User: The target is an antitoxin VbhA domain-containing protein from Pyrodictiaceae: MRPWADPMARGIHPDPAVERAVREVRAVRERIGALLTLARRARAAGRGDEAERILDDFFEGRIGYETARKKLERLAEC

The starting binder is an antibody Fv: VH: EVHLVESGGALVKPGGSLKLSCAASGFKVNRNFSSWVRQTPDKRLEWVATILLNEDYTYYPDSVKGQFTISRDNAKNTLYLQMSSLKSEDTAMYYCSIPNQNLRPYWGQGTSVTVSS VL: DVLMTQTPLSLPVSLGDQASISCKSSQSLKDSDGDSFLEWYLQKPGQSPKLLVYKDLFQMSGVPDRFSGSGSGTDFTLKISRVEAEDLGTYYCFQLSVGTIAFGGGTKLEIK

The two are predicted to dock like this:
């Protein structure tokens, strides 16, 4: 039996509130992964310092995901 | 800016009870899962409680299940840890840890609990 | 519960050495996309733990590039390519999930 870390993985009858919380964590992790991919591309293009500042703003909650994504996409395009 | 302040740590005798508090500012505790973590004298970090959404969704490791109770007061934006039947192995620095909306955990400074005869 | 096993418990080094710290989990940390979420923290005496490496591939701002994380699934490594005095302290591997937090037992990086 797996420990409690993902109730949907354990086959436990999910409370709708718990199920929503699990989906929200997964969605946030997917967004972080997408931003990190863009940041790696920006670093490869020589703009790593700018990409790190955008990630800090995002993780500290100063900007939202879409704002961070658009900024990082701009940096990664060259 | 998120700011977490733990309080209520004390020296208590075995079998005693203690209630810890974590006052939060810049962040609403009722919208995120919140946890208590302790650091024992040998520097080991151990998770001891999580509250998810409201008081109906609380989780504990087997080592403290039935002994600790996590709760919160939304009006005071404060997280609590009620500890009972305290033992010497519960001696630790207790931290609250609350992730922001992007899963970055914030930590308080800790409050010290010593269980000794 | 997810159990995290960290080795070594103590890692004596000379300044300038490479250091390598291992973290092993009792079950896979991969998400549905195949990405593993594991973080590395440093705690200096009298301070709260501080995030060094977010996920196994990217450092937080202000963390020197001599720190790198690697690994996937159940086996993870933190490397420090050239240890400096400010790198000394206790390192923890860490995994945050809904409902739980898992920590390694810690690795004390100290001078020989």
């Amino acid at each position: 039996m797996r420990p409690w870390a993902d109730p949907m993985a354990r086959g436990i009858h999910p409370d709708p509130a718990v199920e929503r919380a699990v989906r929200e964590v997964r969605a946030v992790r997917e967004r972080i992964g997408a931003l990190l991919t863009l940041a790696r591309r920006a670093r490869a293009a020589g703009r790593g310092d700018e990409a790190e500042r955008i990630l800090d703003d995002f993780f500290e909650g100063r900007i939202g995901y879409e704002t961070a994504r658009k900024k990082l996409e701009r940096l990664a395009e060259c | 800016e998120v700011h977490l302040v733990e309080s209520g740590g004390a020296l208590v005798k075995p079998g005693g009870s203690l209630k810890l508090s974590c006052a939060a500012s810049g962040f609403k505790v009722n919208r995120n899962f919140s946890s208590w973590v302790r650091q024992t004298p040998d520097k080991r970090l151990e998770w001891v409680a999580t509250i998810l959404l409201n008081e109906d969704y609380t989780y504990y490791p087997d080592s403290v299940k039935g002994q600790f109770t996590i709760s919160r007061d939304n009006a005071k934006n404060t997280l609590y840890l009620q500890m009972s039947s305290l033992k010497s192995e519960d001696t630790a620095m207790y931290y609250c840890s609350i992730p922001n909306q992007n899963l970055r955990p914030y930590w308080g400074q800790g409050t010290s609990v010593t269980v000794s005869s | 519960d997810v159990l995290m096993t960290q080795t070594p418990l103590s890692l004596p080094v000379s300044l300038g050495d490479q250091a390598s710290i291992s973290c092993k989990s009792s079950q896979s940390l991969k998400d549905s996309d195949g990405d593993s979420f594991l973080e590395w923290y440093l705690q200096k005496p009298g301070q709260s733990p501080k995030l060094l490496v977010y996920k196994d591939l990217f450092q937080m701002s202000g963390v020197p590039d001599r720190f790198s994380g690697s690994g996937s699934g159940t086996d993870f490594t933190l490397k420090i390519s050239r240890v400096e005095a400010e790198d000394l302290g206790t390192y923890y591997c860490f995994q945050l999930s809904v409902g739980t937090i898992a920590f390694g037992g810690g690795t004390k990086l100290e001078i020989k």

Where does it sit?

Model: On a mostly helical surface of the target. The site includes hydrophobic Val25, Ile32, Leu36, Leu55 and Phe59, basic Arg29, Arg40 and Arg43, and acidic Asp15, Glu52 and Glu60. All structures and binding effects here are predictions and may be mistaken.

Numbering is sequential along each chain, and binder residues are marked heavy or light. Each candidate is built on and compared with the reference, the best design so far.

User: Statement: light Q59L would impair recognition of the target. True?

Model: Not true; recognition is predicted to improve. Neither Gln nor Leu at this CDR-L2 position keeps a steady hold on the target, and light Ser97 stops resting against target Ala5, so the contacts don't explain the gain. This candidate becomes the reference.

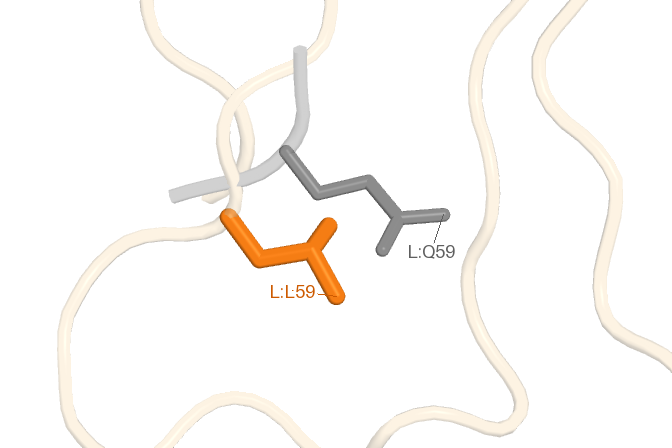
Light Q59L, with no target residue near enough to draw; close-ups show the old side chain in gray, the new in orange and target residues in blue. Throughout, dashed lines are the polar contacts of just the one model drawn; the text goes by what most predictions agree on, which may be fewer bonds.

User: Does light L29F cost us anything in binding?

Model: Yes, some predicted binding is lost. In CDR-L1, Leu29 has no lasting target contact, whereas Phe reaches target Asp6. However, the pose shifts, parting heavy Leu52 from target Val18 and heavy Tyr57 from target Ala17. A ring against a charged residue is probably poor compensation. Leu stays.

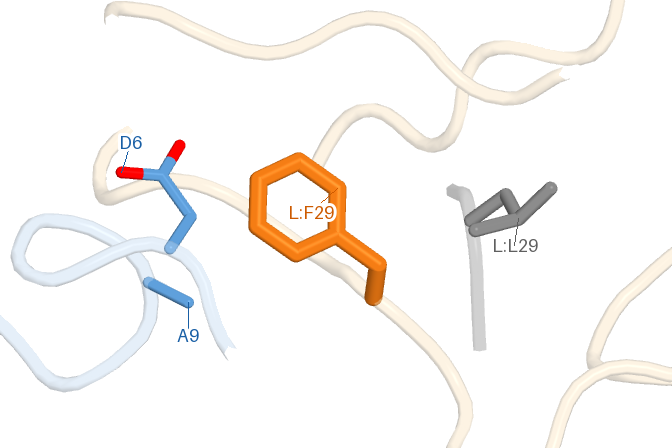
Light L29F near target Asp6 and Ala9, with the old binder overlaid on the new pose.

User: Should I expect light D35N to boost binding?

Model: Yes, a boost is predicted. Asp35 in CDR-L1 makes no steady contact. With the pose shifted, Asn hydrogen-bonds to the target's Gly33 backbone and Arg40, and lies against Gly33 and Leu36. An amide can donate hydrogen bonds as well as accept them, which plausibly suits this stretch of helix better than a carboxylate. Light Asp33 also loses its unfavorable proximity to target Glu30. The mutation joins the reference.

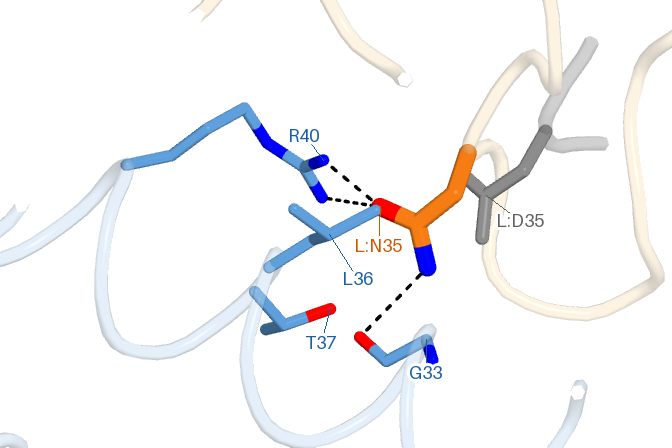
Light D35N with target Gly33, Leu36, Thr37 and Arg40.

User: Does light F37L compromise binding relative to the reference?

Model: Yes, the prediction is weaker binding. The CDR-L1 ring rests on target Arg29 and Ile32, and Leu keeps neither contact. The heavy chain picks up some packing elsewhere, but apparently too little to replace a broad aromatic face. The candidate is dropped.

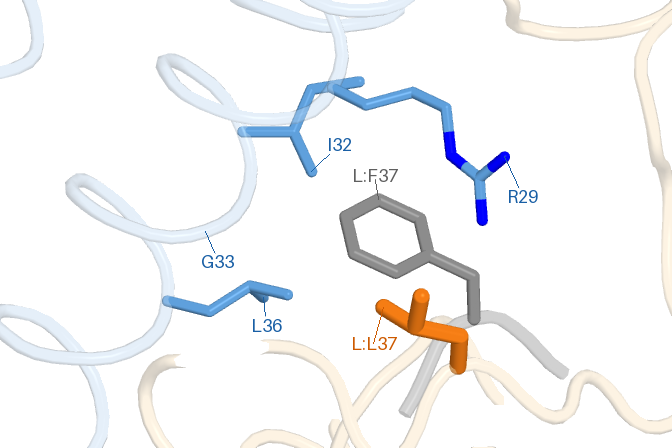
Light F37L with target Arg29, Ile32, Gly33 and Leu36.

User: Compared with the reference, does heavy R104T have improved binding?

Model: No, predicted binding declines sharply. Arg104 in CDR-H3 lies along target Phe59 and Glu60 and forms a salt bridge with Glu60. With Thr, the binder cannot be placed reliably. Short and neutral, Thr presumably supplies neither the reach nor the charge needed here. Arg stays.

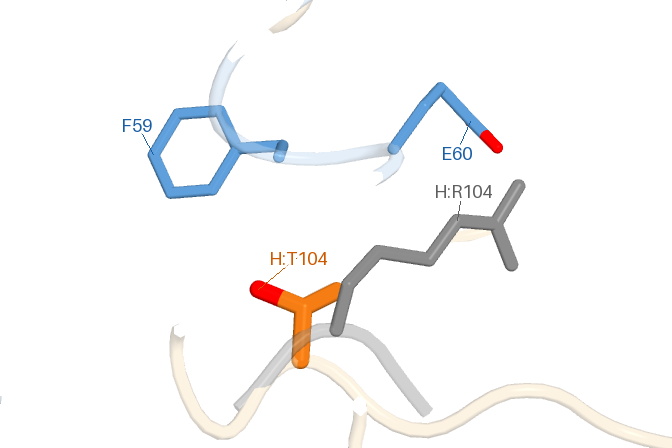
Heavy R104T with target Phe59 and Glu60.

User: Assuming a candidate with heavy Y57H and L103P plus light N35H and F58H were built, would it beat the reference?

Model: Probably not; it is predicted to fall far short, with no dependable binding arrangement. Every replaced residue touches the target in the reference. Heavy Tyr57 hydrogen-bonds to Asp15, heavy Leu103 covers Val28, Arg29 and Ile32, and light Asn35 bonds to Gly33 and Arg40. Light Phe58, in CDR-L2, nestles among target Leu36, Ala39, Arg40, Arg43, Glu52 and Leu55. No single mutation can be blamed, and none is kept.

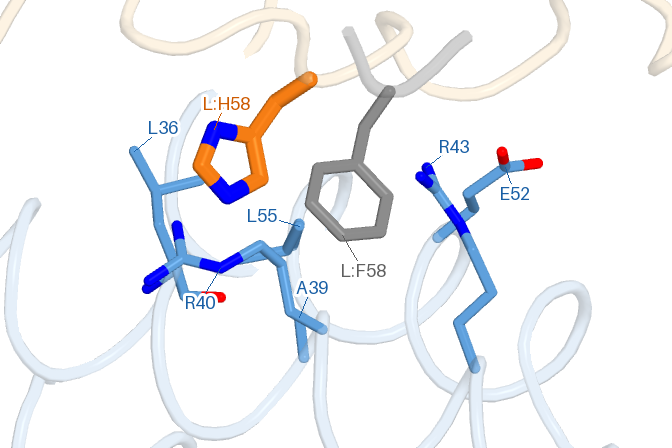
Light F58H overlaid on the reference pose, with target Leu36, Ala39, Arg40, Arg43, Glu52 and Leu55.

User: Statement: heavy L103P with light F58M, L96F and V98E would impair recognition. True?

Model: True, the modelled impairment is severe, and no convincing pose emerges. Heavy Leu103 and light Phe58 are replaced again. In CDR-L3, light Leu96 bonds through its backbone to target Arg29, and light Val98 touches target Pro7 and Val25. Proline could distort CDR-H3, and Glu may sit badly against nonpolar neighbors, but these effects can't be separated. The reference stands.

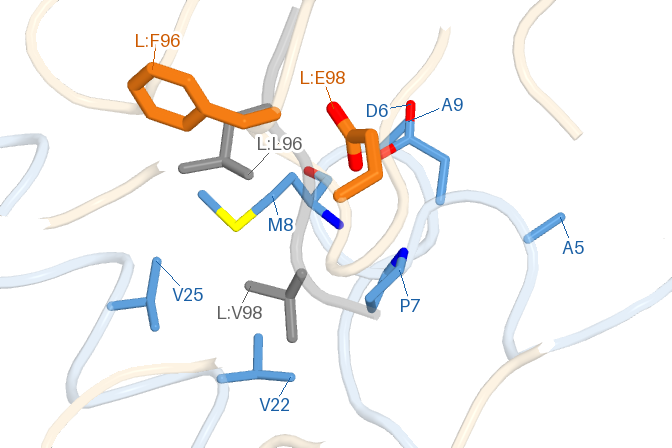
Light V98E and L96F overlaid on the reference pose, near target Ala5 through Ala9, Val22 and Val25.

User: Does light F58L alone cost us anything?

Model: Yes, a great deal of predicted binding is lost. Phe fills the patch bounded by target Leu36, Arg43 and Leu55, while Leu makes no steady contact. The pose shifts, and light Asn35 lets go of target Gly33 and Leu36. Hydrophobicity alone seems insufficient; the ring's size and flat shape probably anchor this region. Phe stays.

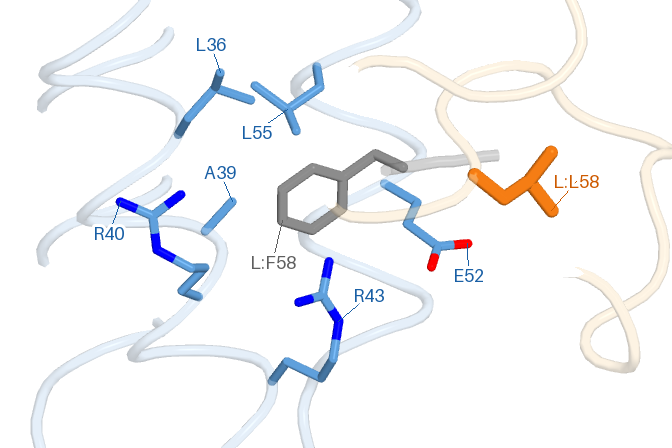
Light F58L with target Leu36, Ala39, Arg40, Arg43, Glu52 and Leu55.

User: Should I expect heavy L103G with light F37W, L96D and G99S to boost binding?

Model: Yes, a boost is expected. Light Asp96 keeps the backbone hydrogen bond to target Arg29 and adds a salt bridge that Leu cannot form. Light Trp37 preserves aromatic packing on target Arg29 and Ile32. Heavy Gly103 only grazes target Val28 and Ile32, giving up Leu's packing, and light Ser99 brushes target Ala5 and Asp6, where Gly had no steady contact.

The charge pairing is an appealing explanation, but the pose also shifts and no mutation is tested alone. All four enter the reference.

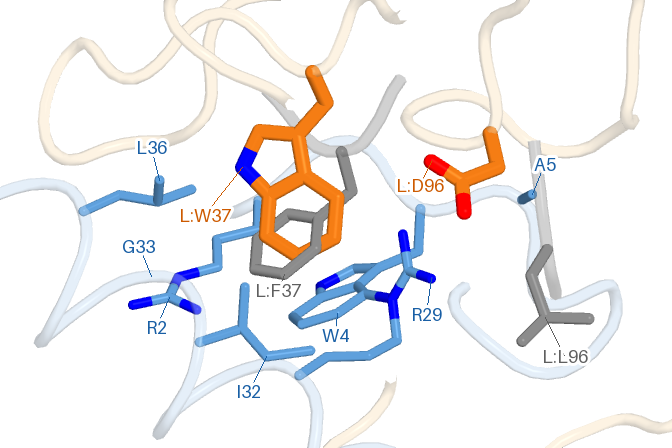
Light F37W and L96D with target residues including Arg29, Ile32, Gly33 and Leu36.

User: Does heavy E55A compromise binding relative to the reference?

Model: No, it roughly matches it in the prediction. Glu55 in CDR-H2 has no stable contact, while Ala touches target Val18, and light Asp56 gains a salt bridge to target Arg43. These additions bring no clear benefit, so Glu stays.

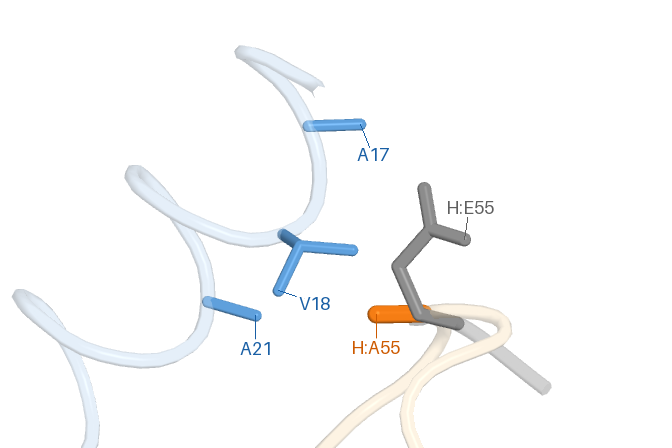
Heavy E55A with target Ala17, Val18 and Ala21.

User: Compared with the reference, does heavy N54D have improved binding?

Model: No, predicted binding is on a par. Neither Asn nor Asp at this CDR-H2 position engages the target steadily, so the new charge probably has little to attract or repel. The reference is unchanged.

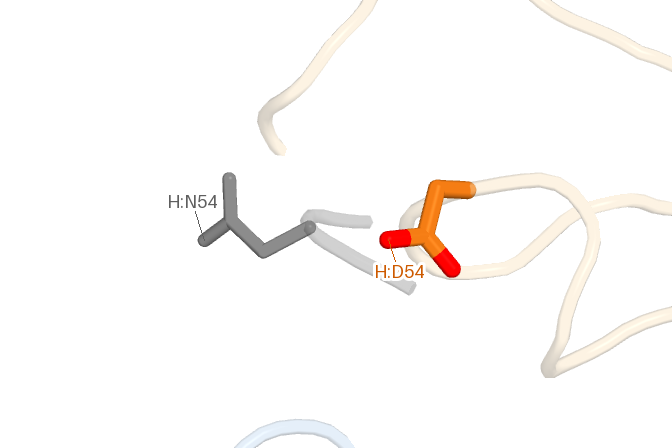
Heavy N54D, with the old binder overlaid on the new pose and no target residue near enough to draw.

User: Assuming light L57S were built, would it beat the reference?

Model: Probably not; expect it to fall far short. Leu57 only skims target Arg43 and Glu52, yet with Ser the binder finds no trustworthy pose. Such faint contacts don't explain the loss. Leu might support the shape of CDR-L2 beside light Phe58, though that is conjecture. It stays.

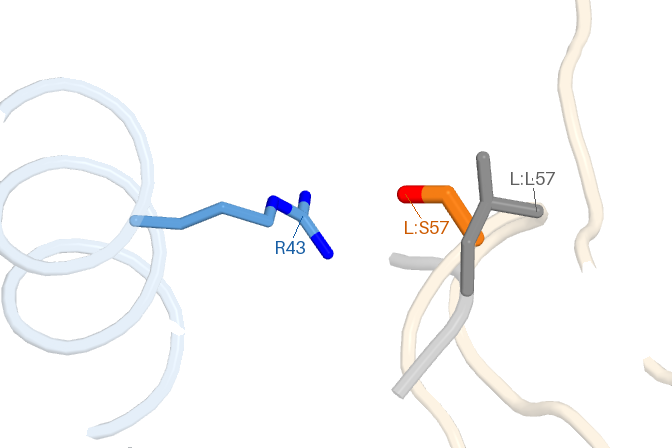
Light L57S overlaid on the reference pose, with target Arg43.

User: Statement: heavy E55L and N102M with light N35Q and W37A would impair recognition. True?

Model: True, predicted recognition suffers greatly, and the placement becomes uncertain. Heavy Glu55 has no steady contact to lose, but heavy Asn102 in CDR-H3 bonds to the backbone of target Phe58 and lies against that residue and Phe59. Light Asn35 by now bonds to target Gly33, Thr37 and Arg40, and light Trp37 covers target Arg29 and Ile32. Met lacks the amide, Gln lengthens it and Ala removes the ring, so any of these could contribute. None is kept.

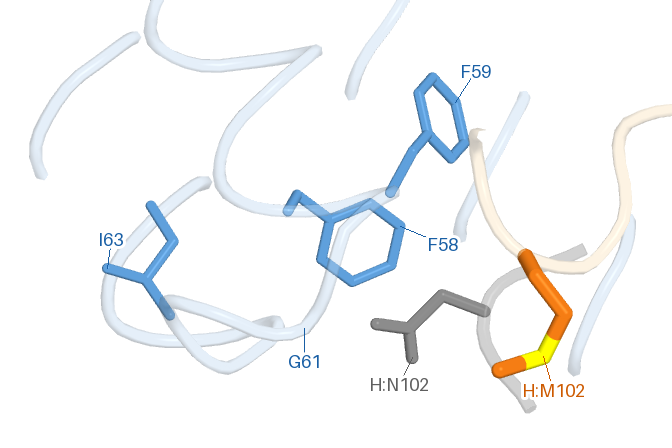
Heavy N102M overlaid on the reference pose, with target Phe58, Phe59, Gly61 and Ile63.

User: Do heavy R31F and Y57S with light F58N and S99L cost us anything?

Model: Yes, the computed loss is large, and the binder adopts a different pose. Heavy position 31 trades a glancing touch on target Glu24 for packing on Val28, and light Leu99 reaches target Val22 instead of Ala5 and Asp6. Heavy Ser57 lacks Tyr's hydrogen bond to target Asp15. Light Asn58 touches target Leu36 and bonds to Thr37 and Arg40, but leaves the rest of Phe's patch. The new contacts may simply reflect a poorer fit overall, with no one mutation proven responsible. The reference stands.

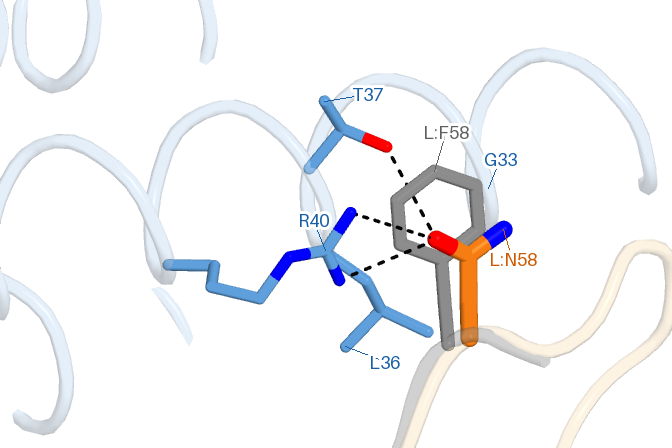
Light F58N with target Gly33, Leu36, Thr37 and Arg40, the old binder overlaid on the new pose.

User: Should I expect light V98Q to boost binding?

Model: No, expect essentially no change. Val98 now only brushes target Trp4, Ala5 and Asp6, and Gln similarly brushes Trp4 and Arg29. This edge position seems to contribute little with either side chain. Val stays.

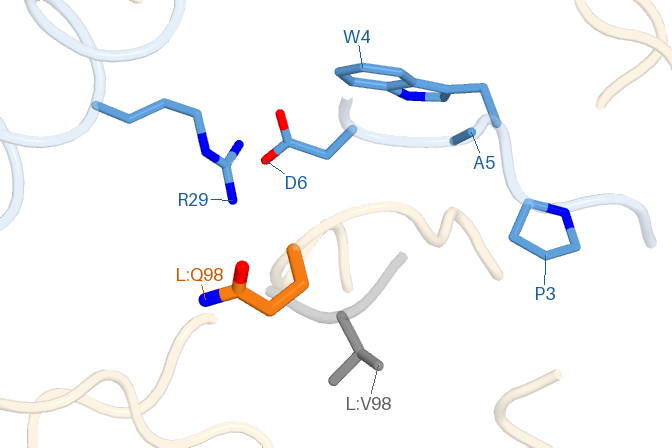
Light V98Q with target Pro3 through Asp6 and Arg29.

User: Which design comes out best?

Model: The one carrying heavy L103G and light D35N, F37W, Q59L, L96D and G99S. Its predicted binding is far better than the starting design's, with moderate confidence in the modelled interface.

Its sequence is: VH: EVHLVESGGALVKPGGSLKLSCAASGFKVNRNFSSWVRQTPDKRLEWVATILLNEDYTYYPDSVKGQFTISRDNAKNTLYLQMSSLKSEDTAMYYCSIPNQNGRPYWGQGTSVTVSS VL: DVLMTQTPLSLPVSLGDQASISCKSSQSLKDSDGNSWLEWYLQKPGQSPKLLVYKDLFLMSGVPDRFSGSGSGTDFTLKISRVEAEDLGTYYCFQDSVSTIAFGGGTKLEIK

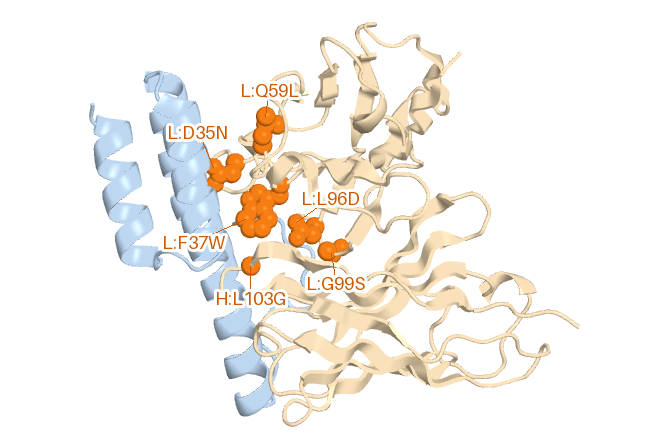
The whole final complex, with the target pale blue, the binder pale orange and side chains that differ from the start as orange spheres.

User: What does this target want from a binder?

Model: The predictions favor Phe at light 58, filling the patch around target Leu36 and Leu55, and an aromatic ring at light 37 over target Arg29 and Ile32. They favor Asn at light 35 for hydrogen bonds to target Gly33, Thr37 and Arg40, and long, positive Arg at heavy 104 opposite target Glu60. Leu is preferred at light 57 and 59, for reasons the contacts leave unclear.

Light Asp96 pairs with target Arg29, heavy Asn102 bonds to the target's Phe58 backbone, and heavy Tyr57 bonds to target Asp15. These look worth keeping, though none is tested alone.

The predictions argue against swapping the light 37 or 58 ring for Leu, putting Thr at heavy 104 or Ser at light 57, enlarging light 29 to Phe, or replacing several anchoring residues with unlike chemistry at once. The single mutations tried at heavy 54, heavy 55 and light 98 make little predicted difference.